# Reshaping a minibinder's interface with FliL

The target is the flagellar protein FliL from Sphingomonadaceae, or possibly one domain of it. The site spans several strands, a neighbouring loop and part of a helix.

Target sequence: MSSCVPYRRVAAVLLLAAAVPVHGANTEPRKAAEVPPADASFVTMQSIDAPIVDAGRVDGVLHVTITVQAKSEDEAAALTKRMPELRAAALPATIEFARLRASRFAPVDVERLAATITLPVKRVDATVDKVLIVKVSATEA

Starting 77-residue minibinder: MIRTLPSGRELEIVRAGEEVAITVATIRPGDPIPKWEQYLPDADSPAQMAHFRQQLERDGDPDVDQIIAYVEEFRAQ

Modelled complex:
């Protein structure tokens, strides 16, 4: 047990604490929850949560994640700016699909869901090349 | 196409126009409500397949490699 009490060893602990300069190297990118697509032509839409209604009650929630694909990076950047309009078109179509055709207990007709969303989205902006259904799932209300 | 994934989940792949409709589902005896997830990539588009794989990886899916392999097997038919 080396009980040599170099006054400096306590200072070394303080130096570690004092050697924590303001960690200012972009200390907190708030975008940690956002995951960009692998291809710059893909623009991710905030996921849509549509109620599954049965007998006047919300029986579940349909979760739909879509991405729009542009023909180029420049068009994708422009679509990113218009994402609120694209989502405003996709949202009512998804809600109607969930009310008419979705169940918490079984997978949906995902081809029909894609077709239902694609037309109103393309009406907003014709530079949308494809509407991709990235993922669909359901949970309890 | 119906397959069992290494995790024990069931995988179904069907042709859906130019895309493939993929369903992954689990039914457990103690849970009467199946947990299911669906995807709709164009299997003939390398860009869409890369995007699909990335989504599975982001979700931490335990069967990513095998799902991709079965989709490629389905496409080759």
């Amino acid at each position: 047990m080396s009980s040599c009490v170099p006054y400096r060893r306590v200072a070394a602990v303080l130096l570690l604490a004092a050697a924590v300069p303001v960690h200012g190297a972009n200390t907190e990118p708030r975008k940690a929850a956002e995951v960009p697509p692998a291809d710059a032509s893909f623009v991710t839409m905030q996921s849509i949560d549509a109620p599954i209604v049965d007998a006047g009650r919300v029986d579940g929630v349909l979760h739909v994640t879509i991405t729009v694909q542009a023909k180029s990076e420049d068009e994708a950047a422009a679509l990113t700016k218009r994402m609120p309009e694209l989502r405003a078109a996709a949202l009512p179509a998804t809600i109607e699909f969930a009310r008419l055709r979705a169940s918490r207990f079984a997978p949906v007709d995902v081809e029909r869901l894609a077709a239902t969303i694609t037309l109103p989205v393309k009406r907003v902006d014709a530079t949308v090349d494809k509407v991709l259904i990235v993922k669909v799932s359901a949970t309890e209300a | 196409m119906i397959r069992t994934l290494p995790s024990g989940r069931e995988l179904e792949i069907v042709r859906a126009g130019e895309e493939v409709a993929i369903t992954v589902a689990t039914i457990r005896p103690g849970d009467p409500i199946p947990k299911w997830e669906q995807y709709l990539p164009d299997a003939d588009s390398p860009a869409q397949m890369a995007h699909f794989r990335q989504q599975l990886e982001r979700d931490g899916d335990p069967d990513v490699d095998q799902i991709i392999a079965y989709v490629e097997e389905f496409r080759a038919q």

Every structure and outcome here is computed, and none comes from measurement. Each mutant is built on and compared with the baseline, the best design so far. Target residues are marked as FliL's, and all others belong to the binder.

## The binder's strands and their loops

How do T23W and I33E affect the bound state, given that T23 rests against FliL's P107 and I33 against FliL's F105?

They are predicted to destabilise it greatly. No reliable pose emerges. Extra bulk beside the proline or a charge beside the aromatic ring could be responsible.

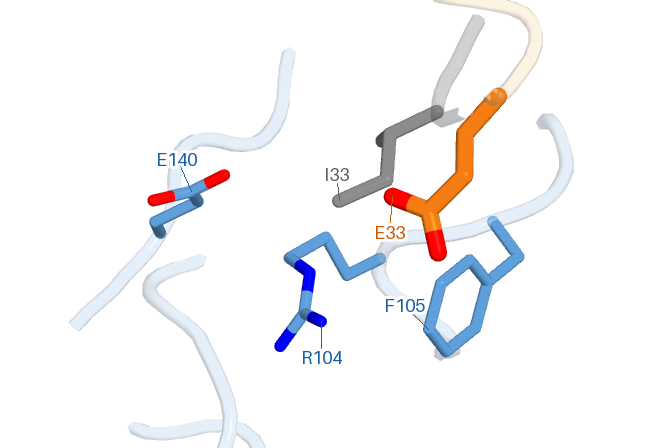
I33E overlaid on the earlier pose near FliL's R104 and F105, with the old side chain gray, the new one orange and target residues blue. Here and below, any dashes link polar atoms that lie close in one sampled model; the description keeps to bonds found in a majority of the models.

E18 and E37 form salt bridges with FliL's K130 and K135, respectively. Do E18D and E37D sacrifice binding strength?

Yes, predicted strength falls sharply. Both bridges disappear, although D37 still touches FliL's K135. Aspartate keeps the charge but may be too short here.

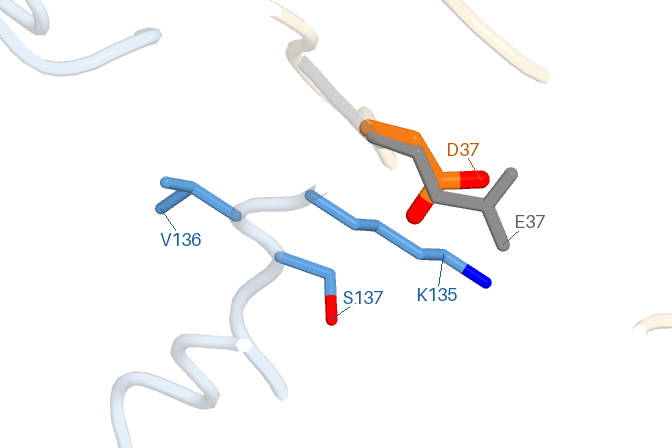
E37D near FliL's K135 and S137, with the old binder overlaid on the new pose.

Q38 lies against FliL's P107 and V108 and hydrogen-bonds to the latter's backbone, while Y39 leans on FliL's K135. Are Q38V and Y39W predicted to strengthen or weaken binding?

They are predicted to weaken it greatly. The pose shifts, with V38 meeting FliL's V110 and W39 bonding to the backbone of FliL's V134. Valine cannot make glutamine's side-chain hydrogen bond, which may contribute.

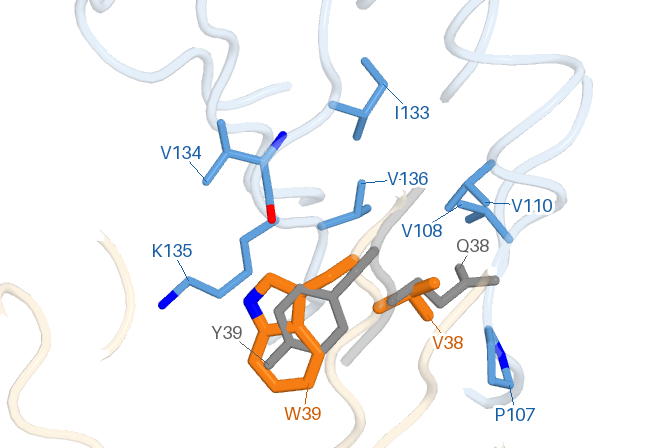
Q38V and Y39W among FliL's V108, V110, V134 and K135.

## The rim of the site

G17, in a loop, grazes FliL's E111, and Q48, in the first helix, rests on FliL's L132. Do G17N and Q48H make a better or a worse binder?

The prediction is a better binder, and this mutant becomes the baseline. N17 hydrogen-bonds to FliL's E111, while H48 keeps the leucine contact. The added bond is a plausible cause, though neither swap is tested alone.

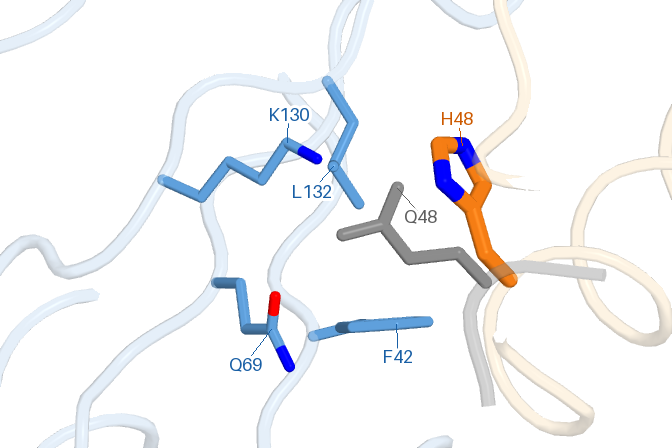
Q48H beside FliL's F42, K130 and L132.

## Along the binder's fourth strand

Q38 bonds to the backbone of FliL's V108, and Q54 only brushes FliL's D39. Is a mutant with Q38N and Q54R expected to keep, gain or lose binding?

It is expected to lose binding. N38 keeps that bond and R54 forms a salt bridge with FliL's D39, but W36 loses its contacts with FliL's R104, V108 and V136. The shorter amide may unsettle its strand.

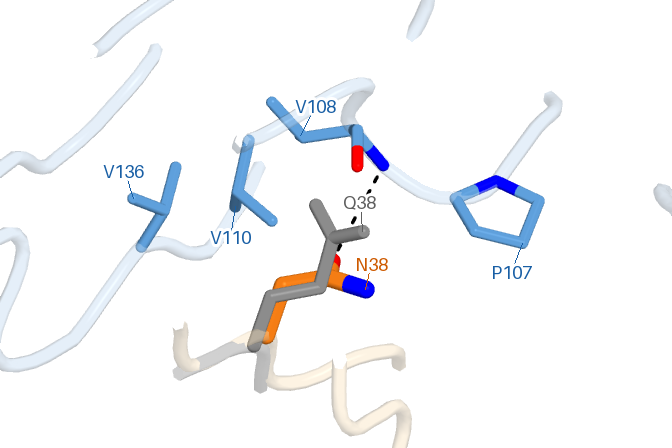
Q38N near FliL's V108 and V110, with the old binder overlaid on the new pose.

W36 nestles between FliL's A106–V108 and V136–A138 and bonds to the backbone of FliL's R104, while Y39 touches FliL's K135. Do W36F and Y39F impair binding?

Yes, modelled binding is severely impaired. F36 covers less of that surface and loses the bond, while F39 touches FliL's V134 and K135. Each swap removes a hydrogen-bond donor, and either could matter.

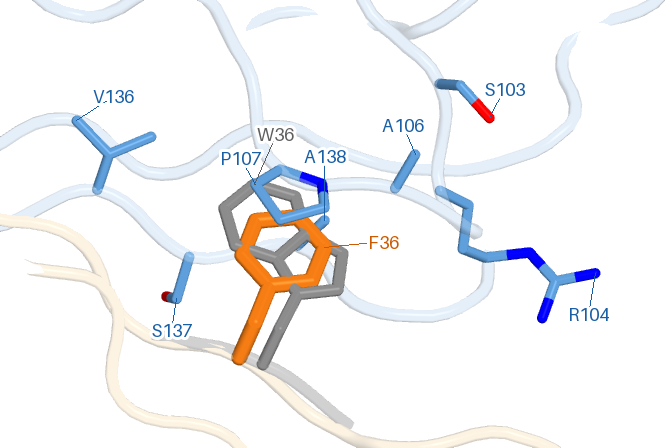
W36F among FliL's R104, A106, P107 and A138.

What do Q38N and Y39F do to the bound state, where Q38 meets FliL's P107 and V108 and Y39 meets FliL's K135?

The computed bound state is destabilised. F39 keeps its lysine contact, but N38 lacks the bond to FliL's V108, and W36 again loses contacts. Glutamine's length seems to matter.

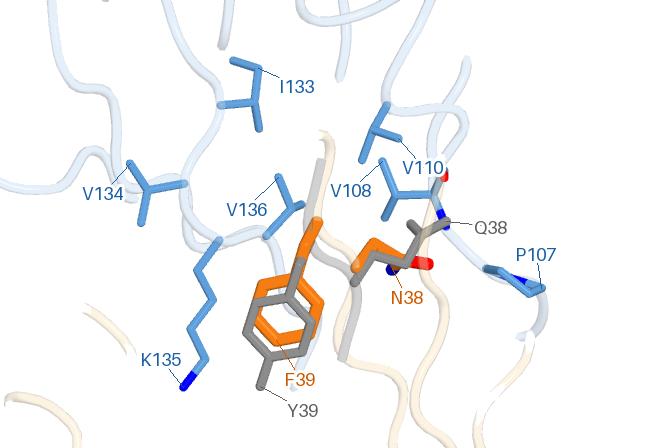
Q38N and Y39F near FliL's V108, V110 and K135.

K35 has no lasting contact, whereas W36 spans FliL's loop around P107 and strand around S137. Do K35L and W36F cost binding strength?

Yes, the predicted cost is large. L35 only skims the target. F36 gains a backbone bond with FliL's A138 but loses the bond to FliL's R104 and contact with FliL's V108 and V136. Phenylalanine appears a poor substitute here.

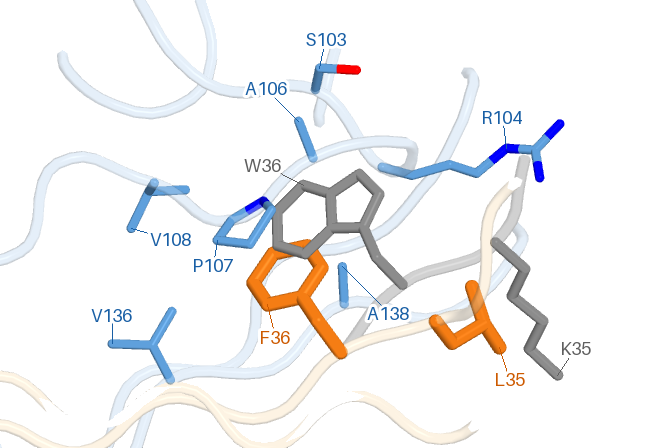
W36F and K35L near FliL's R104, P107 and A138.

D31 makes no stable contact, and Y39 lies along FliL's K135. Should D31S and Y39F strengthen or weaken binding?

Predicted binding is much weaker. S31 stays unengaged and F39 still touches the lysine, though D59 no longer packs against it. The contacts do not explain so large a drop.

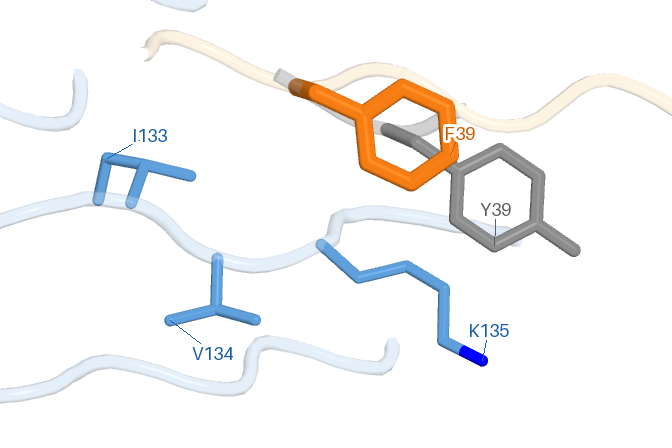
Y39F beside FliL's I133, V134 and K135.

## The fourth strand and the first helix

W36 bonds to the backbone of FliL's R104 and covers the surface nearby, while H48 rests on FliL's L132. Do W36R and H48E give a better or a worse binder?

They give a better predicted binder, and both carry into the new baseline. E48 keeps the leucine contact and adds a salt bridge with FliL's K130. R36 touches only FliL's A106 and P107, and L40 loses its backbone bond with FliL's I133. The new charge pair may outweigh these losses, but the swaps cannot be credited separately.

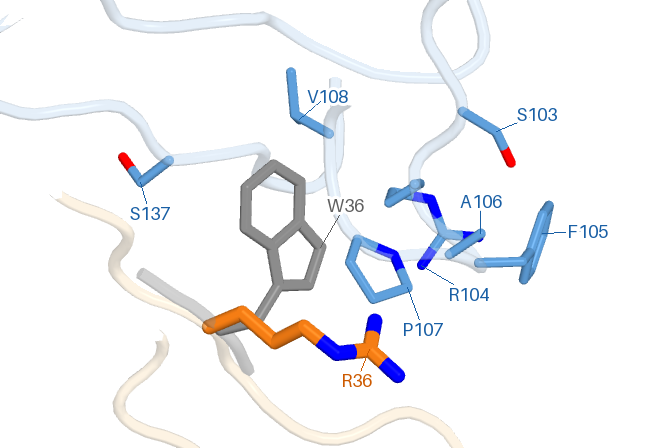
W36R beside FliL's R104, A106 and P107.

Q38 now touches FliL's P107, V108 and V110, and Y39 still meets FliL's K135. Is this baseline expected to keep, gain or lose binding with Q38N and Y39F?

It is expected to lose a great deal. F39 keeps its contact and N38 its backbone pairing with FliL's V136, but N38 lets go of FliL's P107 and V108, probably for lack of reach.

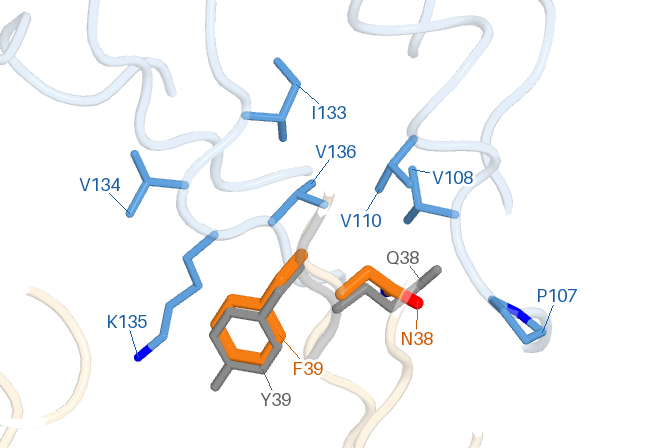
Q38N and Y39F among FliL's P107, V108, K135 and V136.

Y39 and Q55 both touch FliL's K135, and Q55 also meets FliL's V134. Do Y39L and Q55T impair binding?

Yes, computed binding suffers heavily. L39 stays on the lysine while T55 leaves it, and E19 loses its salt bridge with FliL's K130. Smaller side chains may cradle FliL's K135 less well.

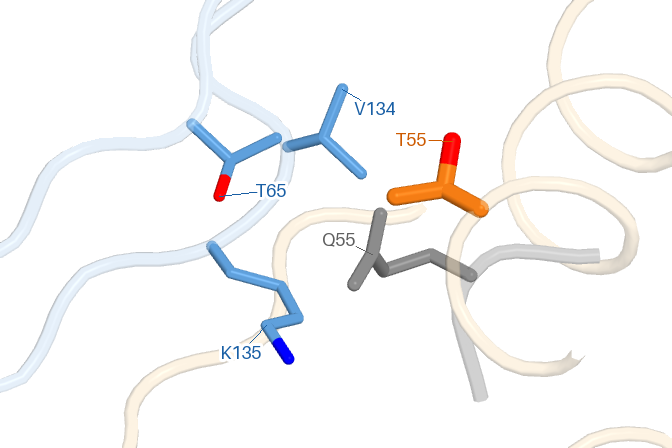
Q55T near FliL's T65, V134 and K135.

With Q38 bonded to FliL's V108 and E48 paired with FliL's K130, how do Q38N and E48H affect the bound state?

It is predicted to be far less stable. H48 hydrogen-bonds to FliL's Q69, and D42 pairs with FliL's K130. These gains apparently cannot replace the original hydrogen bond and salt bridge, both of which vanish.

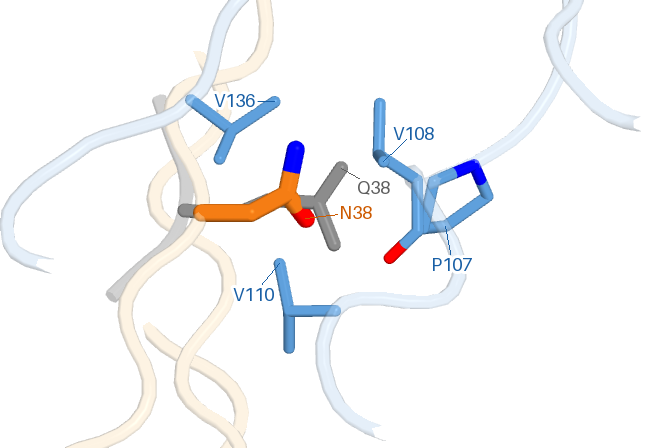
Q38N beside FliL's P107, V108 and V110.

## Around the target's charged residues

E19 forms a salt bridge with FliL's K130, and Y39 presses against FliL's K135. Do E19H and Y39D sacrifice binding strength?

Yes, predicted strength drops steeply, and the pose becomes uncertain. Losing the acid at 19 or the ring at 39 could explain this.

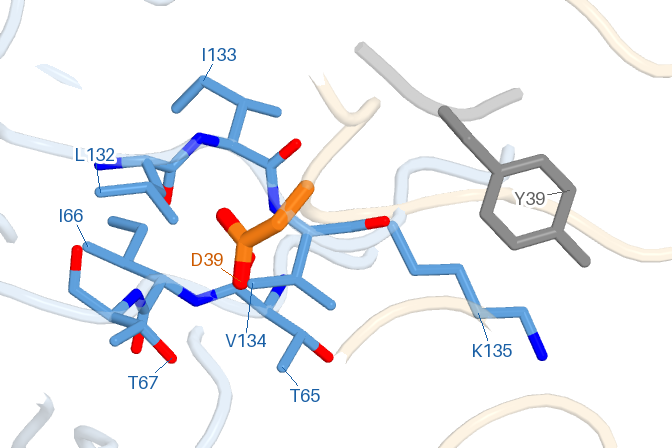
Y39D overlaid on the earlier pose near FliL's I133, V134 and K135.

Q38 sits against FliL's P107, V108 and V110, while Q54 has no steady partner. Do Q38N and Q54R strengthen or weaken this baseline's binding?

They are predicted to weaken it greatly. R54 again pairs with FliL's D39, but N38 touches only FliL's V136. The added bridge seems unable to offset the lost grip on the target's loop.

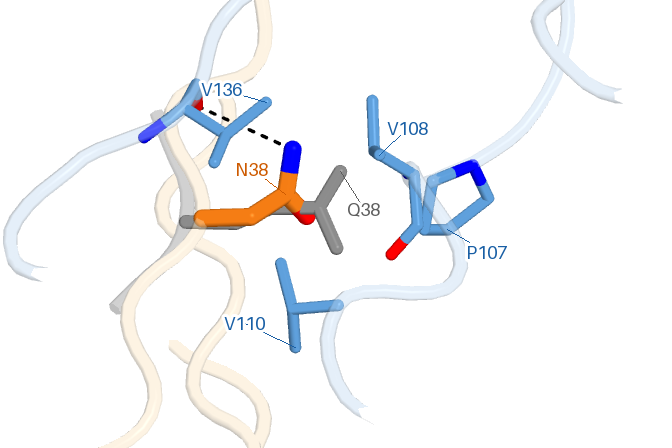
Q38N among FliL's P107, V108, V110 and V136.

E48 pairs with FliL's K130 and touches FliL's L132, while V71, in the second helix, has no regular target contact. Do E48Q and V71L make a better or a worse binder?

The modelled binder is much worse. Q48 instead meets FliL's F42 and Q69, and L71 remains unengaged. The missing charge is a likely cause, although L71 could also disturb the fold.

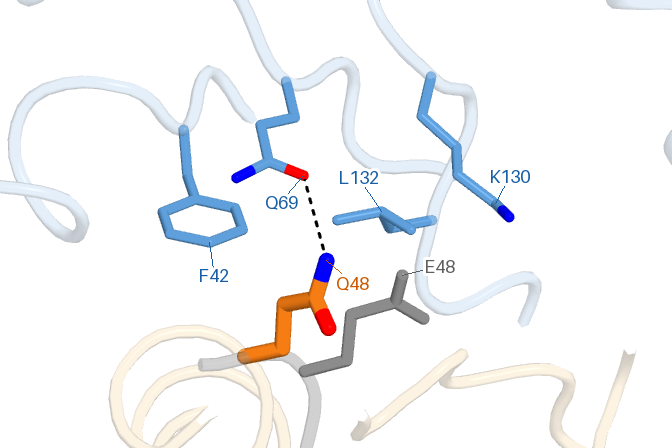
E48Q among FliL's F42, Q69, K130 and L132.

## The whole interface

The best design is the baseline reached with W36R and H48E. It differs from the start by G17N, W36R and Q48E, and is predicted to bind far better, with a confidently modelled interface.

Its sequence: MIRTLPSGRELEIVRANEEVAITVATIRPGDPIPKREQYLPDADSPAEMAHFRQQLERDGDPDVDQIIAYVEEFRAQ

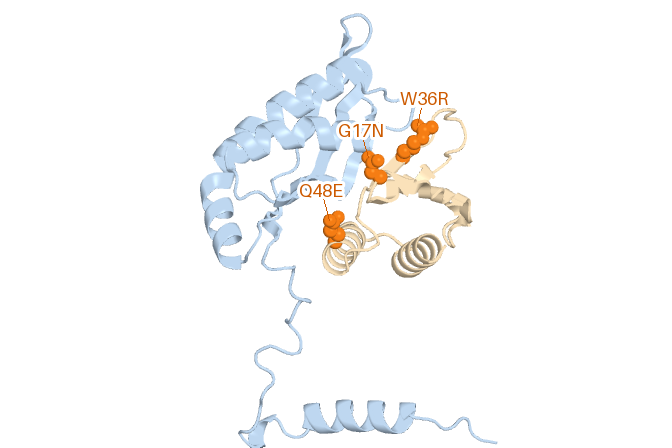
The whole final complex, with FliL pale blue, the binder pale orange and side chains that differ from the start as orange spheres.

What does FliL want from a binder?

The predictions favor a strand that pairs with the backbone of FliL's V136. It carries glutamine at 38, long enough to reach the target's loop, and tyrosine at 39 against FliL's K135. They also favor glutamates at 19 and 48 facing FliL's K130, and E37, Q55 and D59 around FliL's K135. In the best design, N17 bonds to FliL's E111, while I33, L40 and H51 cover FliL's F105, V110 and F42, respectively. Position 36 accommodates tryptophan or, alongside E48, arginine.

The predictions disfavor shortening Q38, replacing Y39 even with phenylalanine, putting phenylalanine at 36, and shortening or neutralising the glutamates that face the lysines. Because every mutant carries two swaps, these preferences for single positions remain inferences.